# Mutating a minibinder against a putative phage metallopeptidase

The target was a putative phage metallopeptidase domain-containing protein from the Terrabacteria group, possibly just one domain of it.

Target sequence: MRWELCRKTHTRLQRIARALGFTHVDPSRIFCVRGYGSTSEAWARIWGLPTLWQQVLETRPAYVVEIIEPEFSRLPKDEQDRVLIHELLHIPRTFSGAIRPHRTPSFRITRRTVERLYRRLLATRHGAGHPPAAGRRARVVAGNGAPTLLPPRPSAAARTAPRRRRTRGRR

Starting minibinder: SVIERLEDLSSSFRDFKKDVKDGKIDEEEAMEQLIIFLIIFGQLFEQAPSDPDVDPDEYKEYLAIFADMLHLYIRLKKKRR

Computed backbone of the complex, before any changes:
Amino acid sequence: MRWELCRKTHTRLQRIARALGFTHVDPSRIFCVRGYGSTSEAWARIWGLPTLWQQVLETRPAYVVEIIEPEFSRLPKDEQDRVLIHELLHIPRTFSGAIRPHRTPSFRITRRTVERLYRRLLATRHGAGHPPAAGRRARVVAGNGAPTLLPPRPSAAARTAPRRRRTRGRR
Amino acid sequence: SVIERLEDLSSSFRDFKKDVKDGKIDEEEAMEQLIIFLIIFGQLFEQAPSDPDVDPDEYKEYLAIFADMLHLYIRLKKKRR
């Protein structure tokens, strides 16, 4: 496997994270690479610096987002955004170096979740539109009858960074 | 597979070490790339004991390569200070 640093992907990830309100994502601790791996069928991967190594190296949490070429670039650009959103969802709100699994009791990375976030990304990109709605998911409105949506919370069961990787993430 | 990624990563790291020794990568860029190696390799090691069982001799080889990564990181960090 060979990789190279990818500044374009880094900028793109930063813009997506900002547009989606992922304020926990520290762009100075995200490293983006392109890789040409013959052993992978994925479009992207995310890697986290394990806590033990953070201590040994006396450094802060960090992540690598690896774009798998040529597969990633063959996707339409909207699908590329969905792939990148999926990888960002693996980053816990604590930005700890752990990788959120696809399923916990309180959170799932699903096609539906990614699509909902993609639609929100589109709304933000069209500028002023009216993306008032970030709070819509976390807000209770008395008398409207709609179910209360709370932001997903990482499960406490995964204190030691389950390091579980993505599975089918994007089909 | 995990083993295939570890093999590919090991080969890439050997090429990287040579490039650093030959001065083809400045020290700041070398540190950035080395952190990437440590992140990916470290996480693969957390995954390697899963199924199927990895041959112990192969695991020892990958552990030696990881130790080389750590030693290089420490050397480069000392040079900057």

Every structure and binding outcome here was computed, and none was measured in an experiment.

Variant 1. Versus the starting design, our first baseline, D8E+E32L+E46D was predicted to bind about equally well. Each new side chain kept the old partners: binder residue 8, on helix 1, touched target M1, while on helix 2, residue 32 met target L5 and F31 and residue 46 met target P50. These spots seemed tolerant of changes in length or charge, and the baseline stayed.

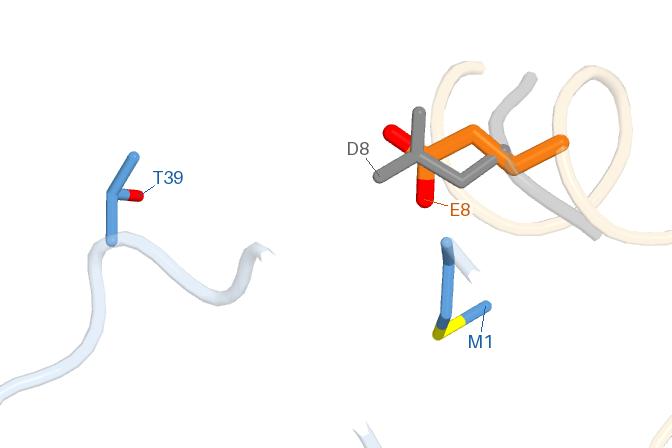
D8E beside target M1 and T39, with the old side chain in gray, the new one in orange and target residues in blue. Dashes in these pictures mark polar contacts in a single prediction; some don't hold up in repeat predictions, and the text doesn't count them.

Variant 2. Predicted affinity after S12D+L44F was reduced. In the baseline, S12 on helix 1 hydrogen-bonded to the backbone of target M1, and L44 on helix 2 rested against target W47. The variant could not be placed reliably, so we had no new contacts to read. Either the added charge or the bulkier ring might have been responsible, and both were dropped.

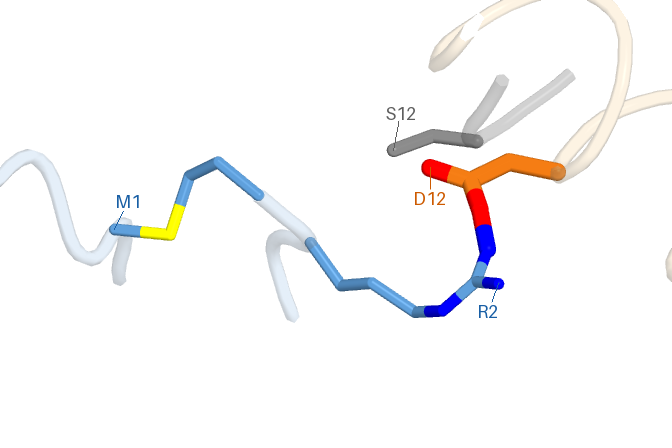
S12D with target M1 and R2.

Variant 3. Grafting S50K onto the baseline improved its modelled grip on the target. Yet neither serine nor lysine at this helix 2 position made a lasting contact with the target, so the contacts did not explain the gain. S50K was carried forward.

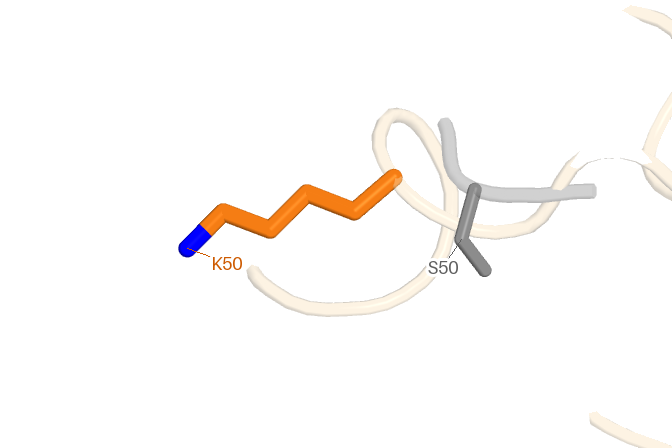
S50K, with the old binder laid onto the new pose and no target residue near enough to draw.

Variant 4. What I39T did, basically, was boost predicted binding. On helix 2, I39 had sat against target W47, G48, L49, A62 and V64, and threonine kept all of these except A62. Over on helix 3, binder Y73 gained a hydrogen bond to target T59. Threonine is branched like isoleucine but smaller, so it may have let the binder settle more comfortably into a tight spot. This became the baseline.

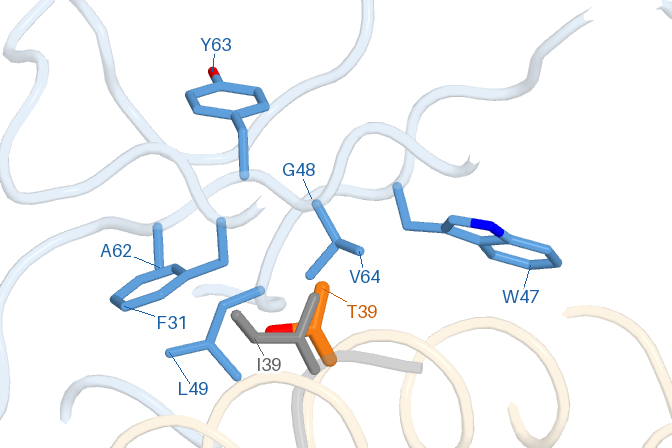
I39T among target F31, W47, G48, L49, A62, Y63 and V64.

Variant 5. The computed effect of S12M+I40M on binding was positive. By now binder S12 only grazed target M1, whereas M12 lay against target R2 and W3. On helix 2, I40 had touched target W3 and W47, and M40 kept just W47. Binder E32 also picked up a contact with target L5 and a salt bridge to target R7. A long, flexible, nonpolar side chain plausibly suited the tryptophan near position 12, but neither mutation was tried alone. We kept both.

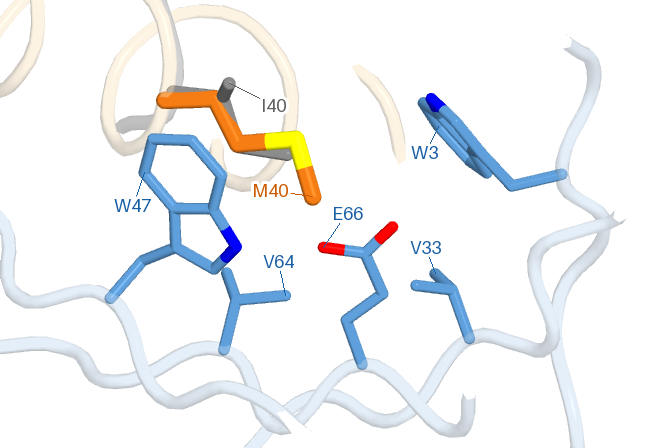
I40M with target W3, V33, W47, V64 and E66.

Variant 6. T39Q greatly weakened predicted binding to the target. Binder T39 had nestled against target W47, G48, L49 and V64, but with glutamine no dependable pose emerged. Since isoleucine had fitted and threonine had done better, the likely trouble was a longer side chain pushing a polar amide into a cramped, largely nonpolar site. T39 stayed.

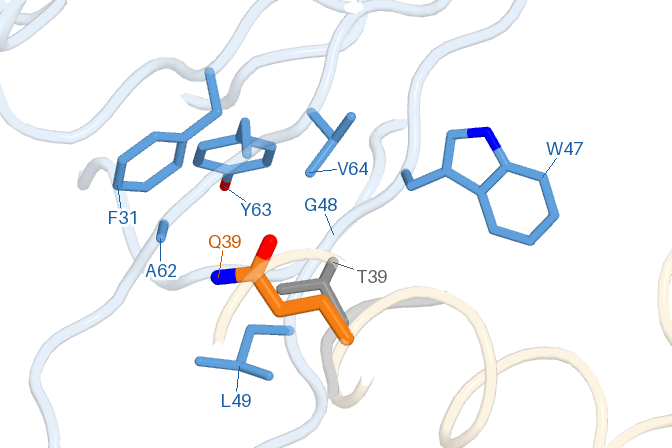
T39Q among target F31, W47, G48, L49, A62, Y63 and V64.

Variant 7. Versus the baseline, E4Y was predicted to bind about as well. Neither residue at this helix 1 position engaged the target consistently, so the aromatic ring apparently had nothing to work with. Binder M12 added a contact with target M1, but the mutation was not kept.

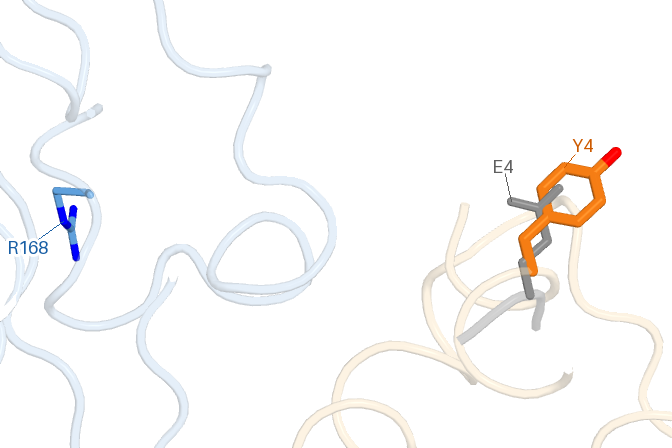
E4Y with target R168.

Variant 8. Predicted affinity after E32D was essentially unchanged. Binder E32 had touched target L5 and F31 and formed a salt bridge with target R7. The shorter aspartate held on to F31 alone, while binder M12 gained a contact with target M1. As with the earlier leucine, this suggested that position 32 was permissive, and its salt bridge looked dispensable. The baseline kept E32.

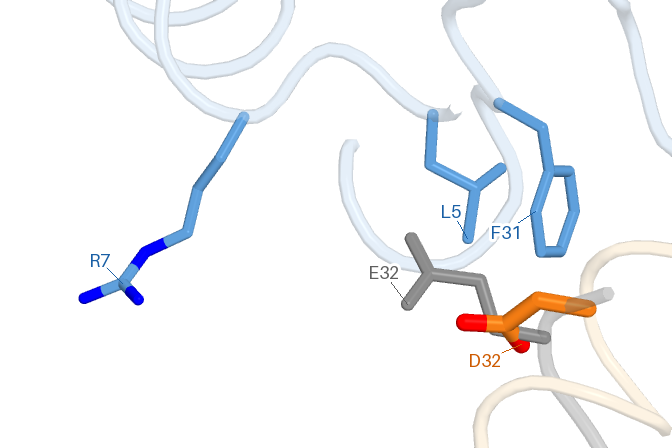
E32D with target L5, R7 and F31.

Variant 9. Grafting I35V onto the baseline left its modelled grip about the same. Both side chains reached from helix 2 to target F31. Valine is one carbon smaller but still branched and hydrophobic, which was apparently enough for that ring. I35 remained.

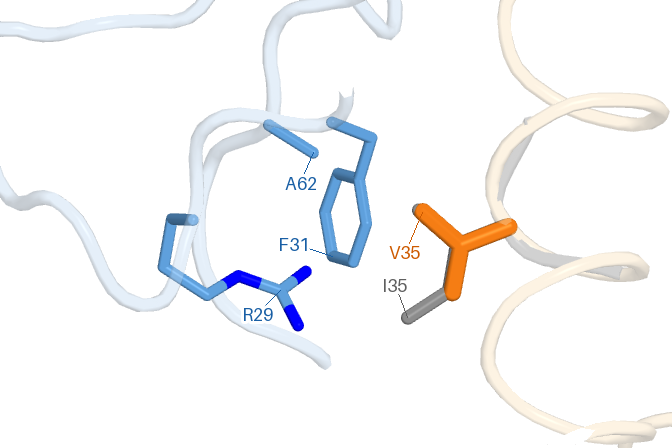
I35V with target R29, F31 and A62.

Variant 10. What D51S did, basically, was leave predicted binding as it was. This binder loop position had no persistent partner on the target before or after, so removing its negative charge probably changed little at the interface. We did not carry it forward.

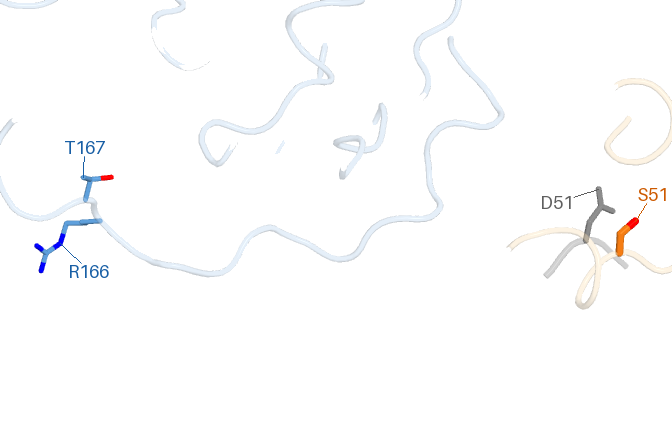
D51S with target R166 and T167.

Variant 11. The computed effect of E29R on binding was neutral. On helix 2, E29 had leaned against target L5, and arginine made no stable contact in its place. That both a lost contact and a reversed charge passed unnoticed suggested a peripheral role. The baseline stood.

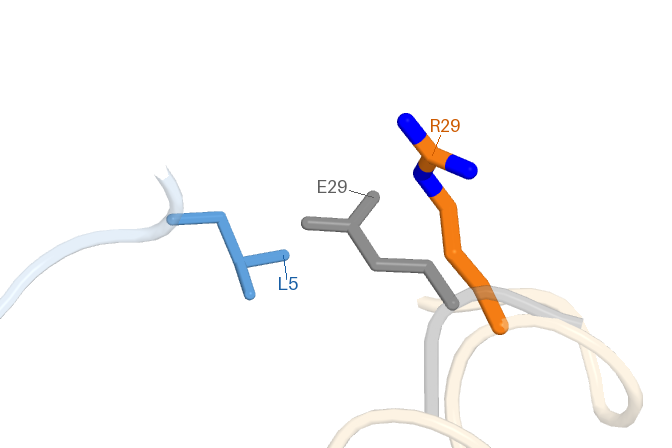
E29R with target L5.

Variant 12. Q43H+V54L weakened predicted binding. On helix 2, Q43 had lain against target W47 and hydrogen-bonded to the backbone of target G48. Histidine kept both interactions and added target P50, while binder loop residue 54 had no regular target contact in either form. But the pose shifted: binder E32 lost target L5 and its salt bridge to R7, and binder E46 lost target P50. The rigid ring may have forced that shift, though V54L could not be ruled out. Both were discarded.

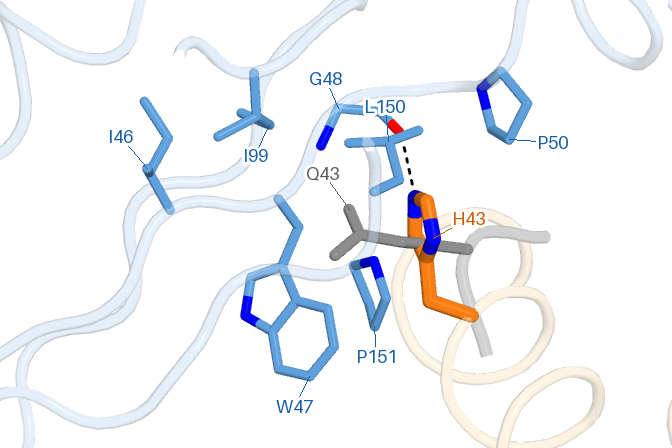
Q43H with target I46, W47, G48, P50, I99, L150 and P151.

Variant 13. Versus the baseline, L70F was predicted to bind better. From helix 3, L70 had touched target W53 and L57, whereas phenylalanine met V56 and L57. Binder M40 also gained a contact with target M1. The broader ring probably covered the hydrophobic face of this target helix more fully, and F70 joined the baseline.

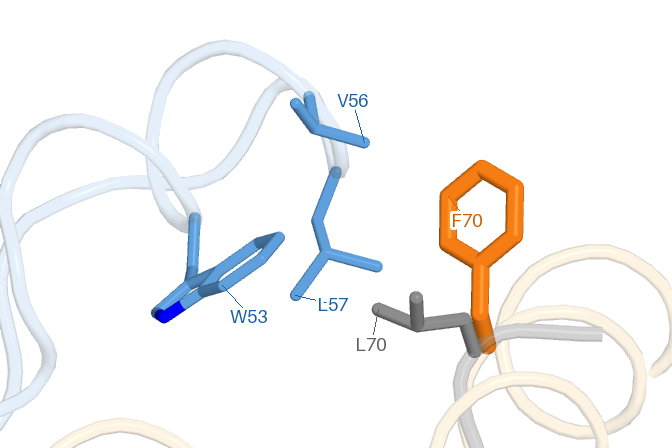
L70F with target W53, V56 and L57.

Variant 14. Predicted affinity after R75E was about the same. This reversed a charge on helix 3, but neither side chain maintained contact with the target, which probably explained the indifference. R75 was retained.

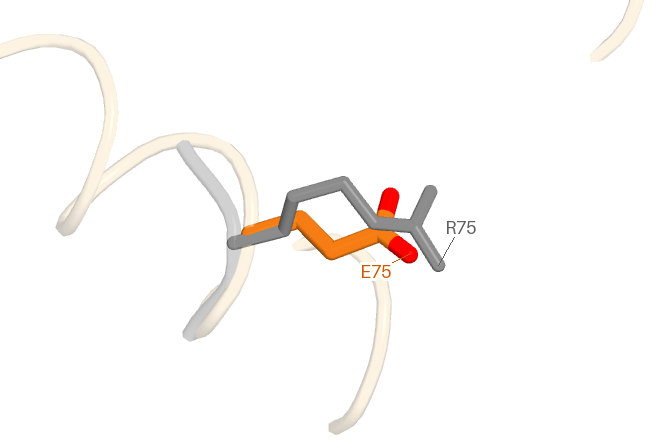
R75E, with no target residue near enough to draw.

Variant 15. Grafting G42M onto the baseline sharply loosened its modelled grip. On helix 2, G42 had only brushed target P50 and W53. Methionine pressed against both, and binder Y73 gained a hydrogen bond to the backbone of target L57. However, target M1 lost its backbone hydrogen bond with binder D8 and its contacts with binder L9 and M40. The new side chain may have acted as a wedge, adding contacts locally while prying the binder away elsewhere. Glycine stayed.

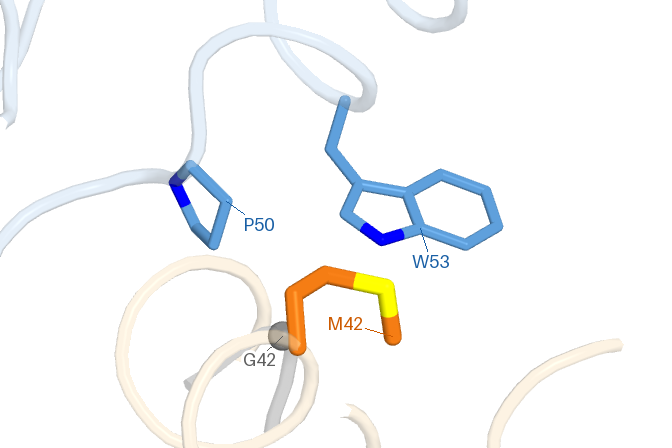
G42M with target P50 and W53.

Variant 16. What R5E+Q33R+E46L did, basically, was boost predicted binding. On helix 1, R5 had sat close to the like charge of target R45; glutamate formed a salt bridge there and still touched target M1. On helix 2, R33 kept the contacts Q33 had made with target W3 and L5, and L46 added target W53 to the existing P50 contact. Binder M40 lost target M1, and binder K77 lost its hydrogen bond to the backbone of target L57. Turning repulsion into attraction and putting leucine beside two rings were both plausible benefits, but the credit could not be divided. All three entered the baseline.

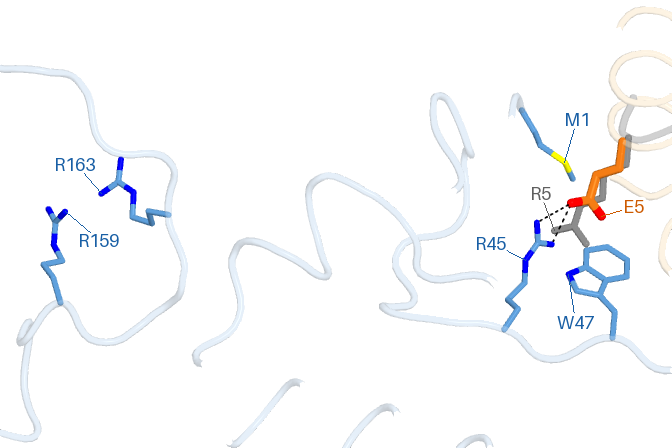
R5E with target M1, R45, W47, R159 and R163.

Variant 17. The computed effect of R75E, tried on this updated baseline, was again neutral. Binder position 75 still had no enduring target partner with either charge. Binder E32 picked up a contact with target L5, to no evident benefit, and the baseline stood.

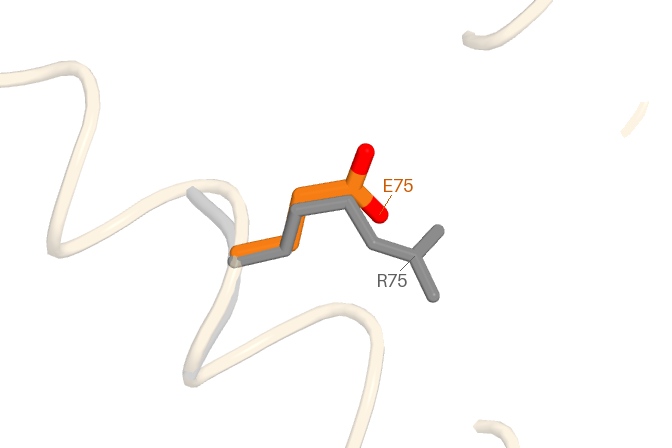
R75E, with the old binder laid onto the new pose and no target residue near enough to draw.

The best design overall was variant 16, carrying R5E+S12M+Q33R+I39T+I40M+E46L+S50K+L70F. It was predicted to bind far better than the start, with a confidently modelled interface.

Final sequence: SVIEELEDLSSMFRDFKKDVKDGKIDEEEAMERLIIFLTMFGQLFLQAPKDPDVDPDEYKEYLAIFADMFHLYIRLKKKRR

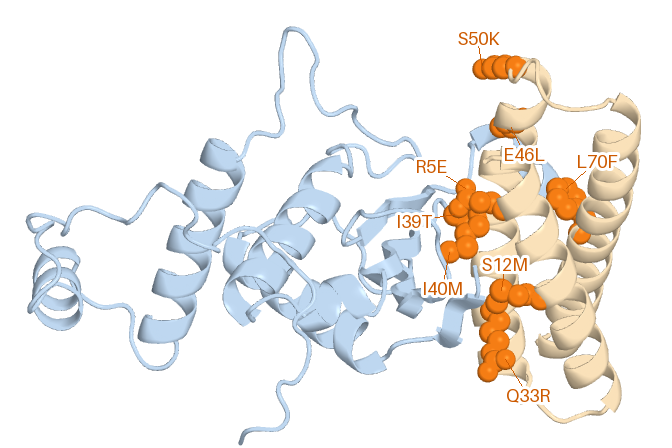
The whole final complex, with the target in pale blue, the binder in pale orange and side chains that differ from the start as orange spheres.

So what did this target want? The predictions favored a largely hydrophobic helix 2 laid across its strands, with binder I35, I36, F37, M40 and L44 covering target W3, F31, V33, W47 and V64. They favored a compact, branched threonine at binder position 39 and glycine at 42, whose backbone hydrogen-bonded to target W53 in the final model. Binder Q43 supplied another hydrogen bond, to the backbone of target G48.

On one flank, the predictions favored nonpolar cover for target P50, W53, V56 and L57, provided by binder L38, F45, L46, F66, F70 and Y73, with phenylalanine preferred to leucine at 70. On the other, binder D8, L9 and M12 met the target's first three residues, and binder E5 paired with target R45. The support for E5, M12, R33, M40 and L46 came only from combinations, and the benefit of K50 remained unexplained.

Above all, the predictions argued against a long polar side chain at binder position 39 and bulk at 42, and they also disfavored the pairs S12D+L44F and Q43H+V54L. The substitutions tried at binder positions 4, 29, 32, 35, 51 and 75 made little difference. What the models seemed to reward was a close fit across the whole interface, since an extra contact could cost several others.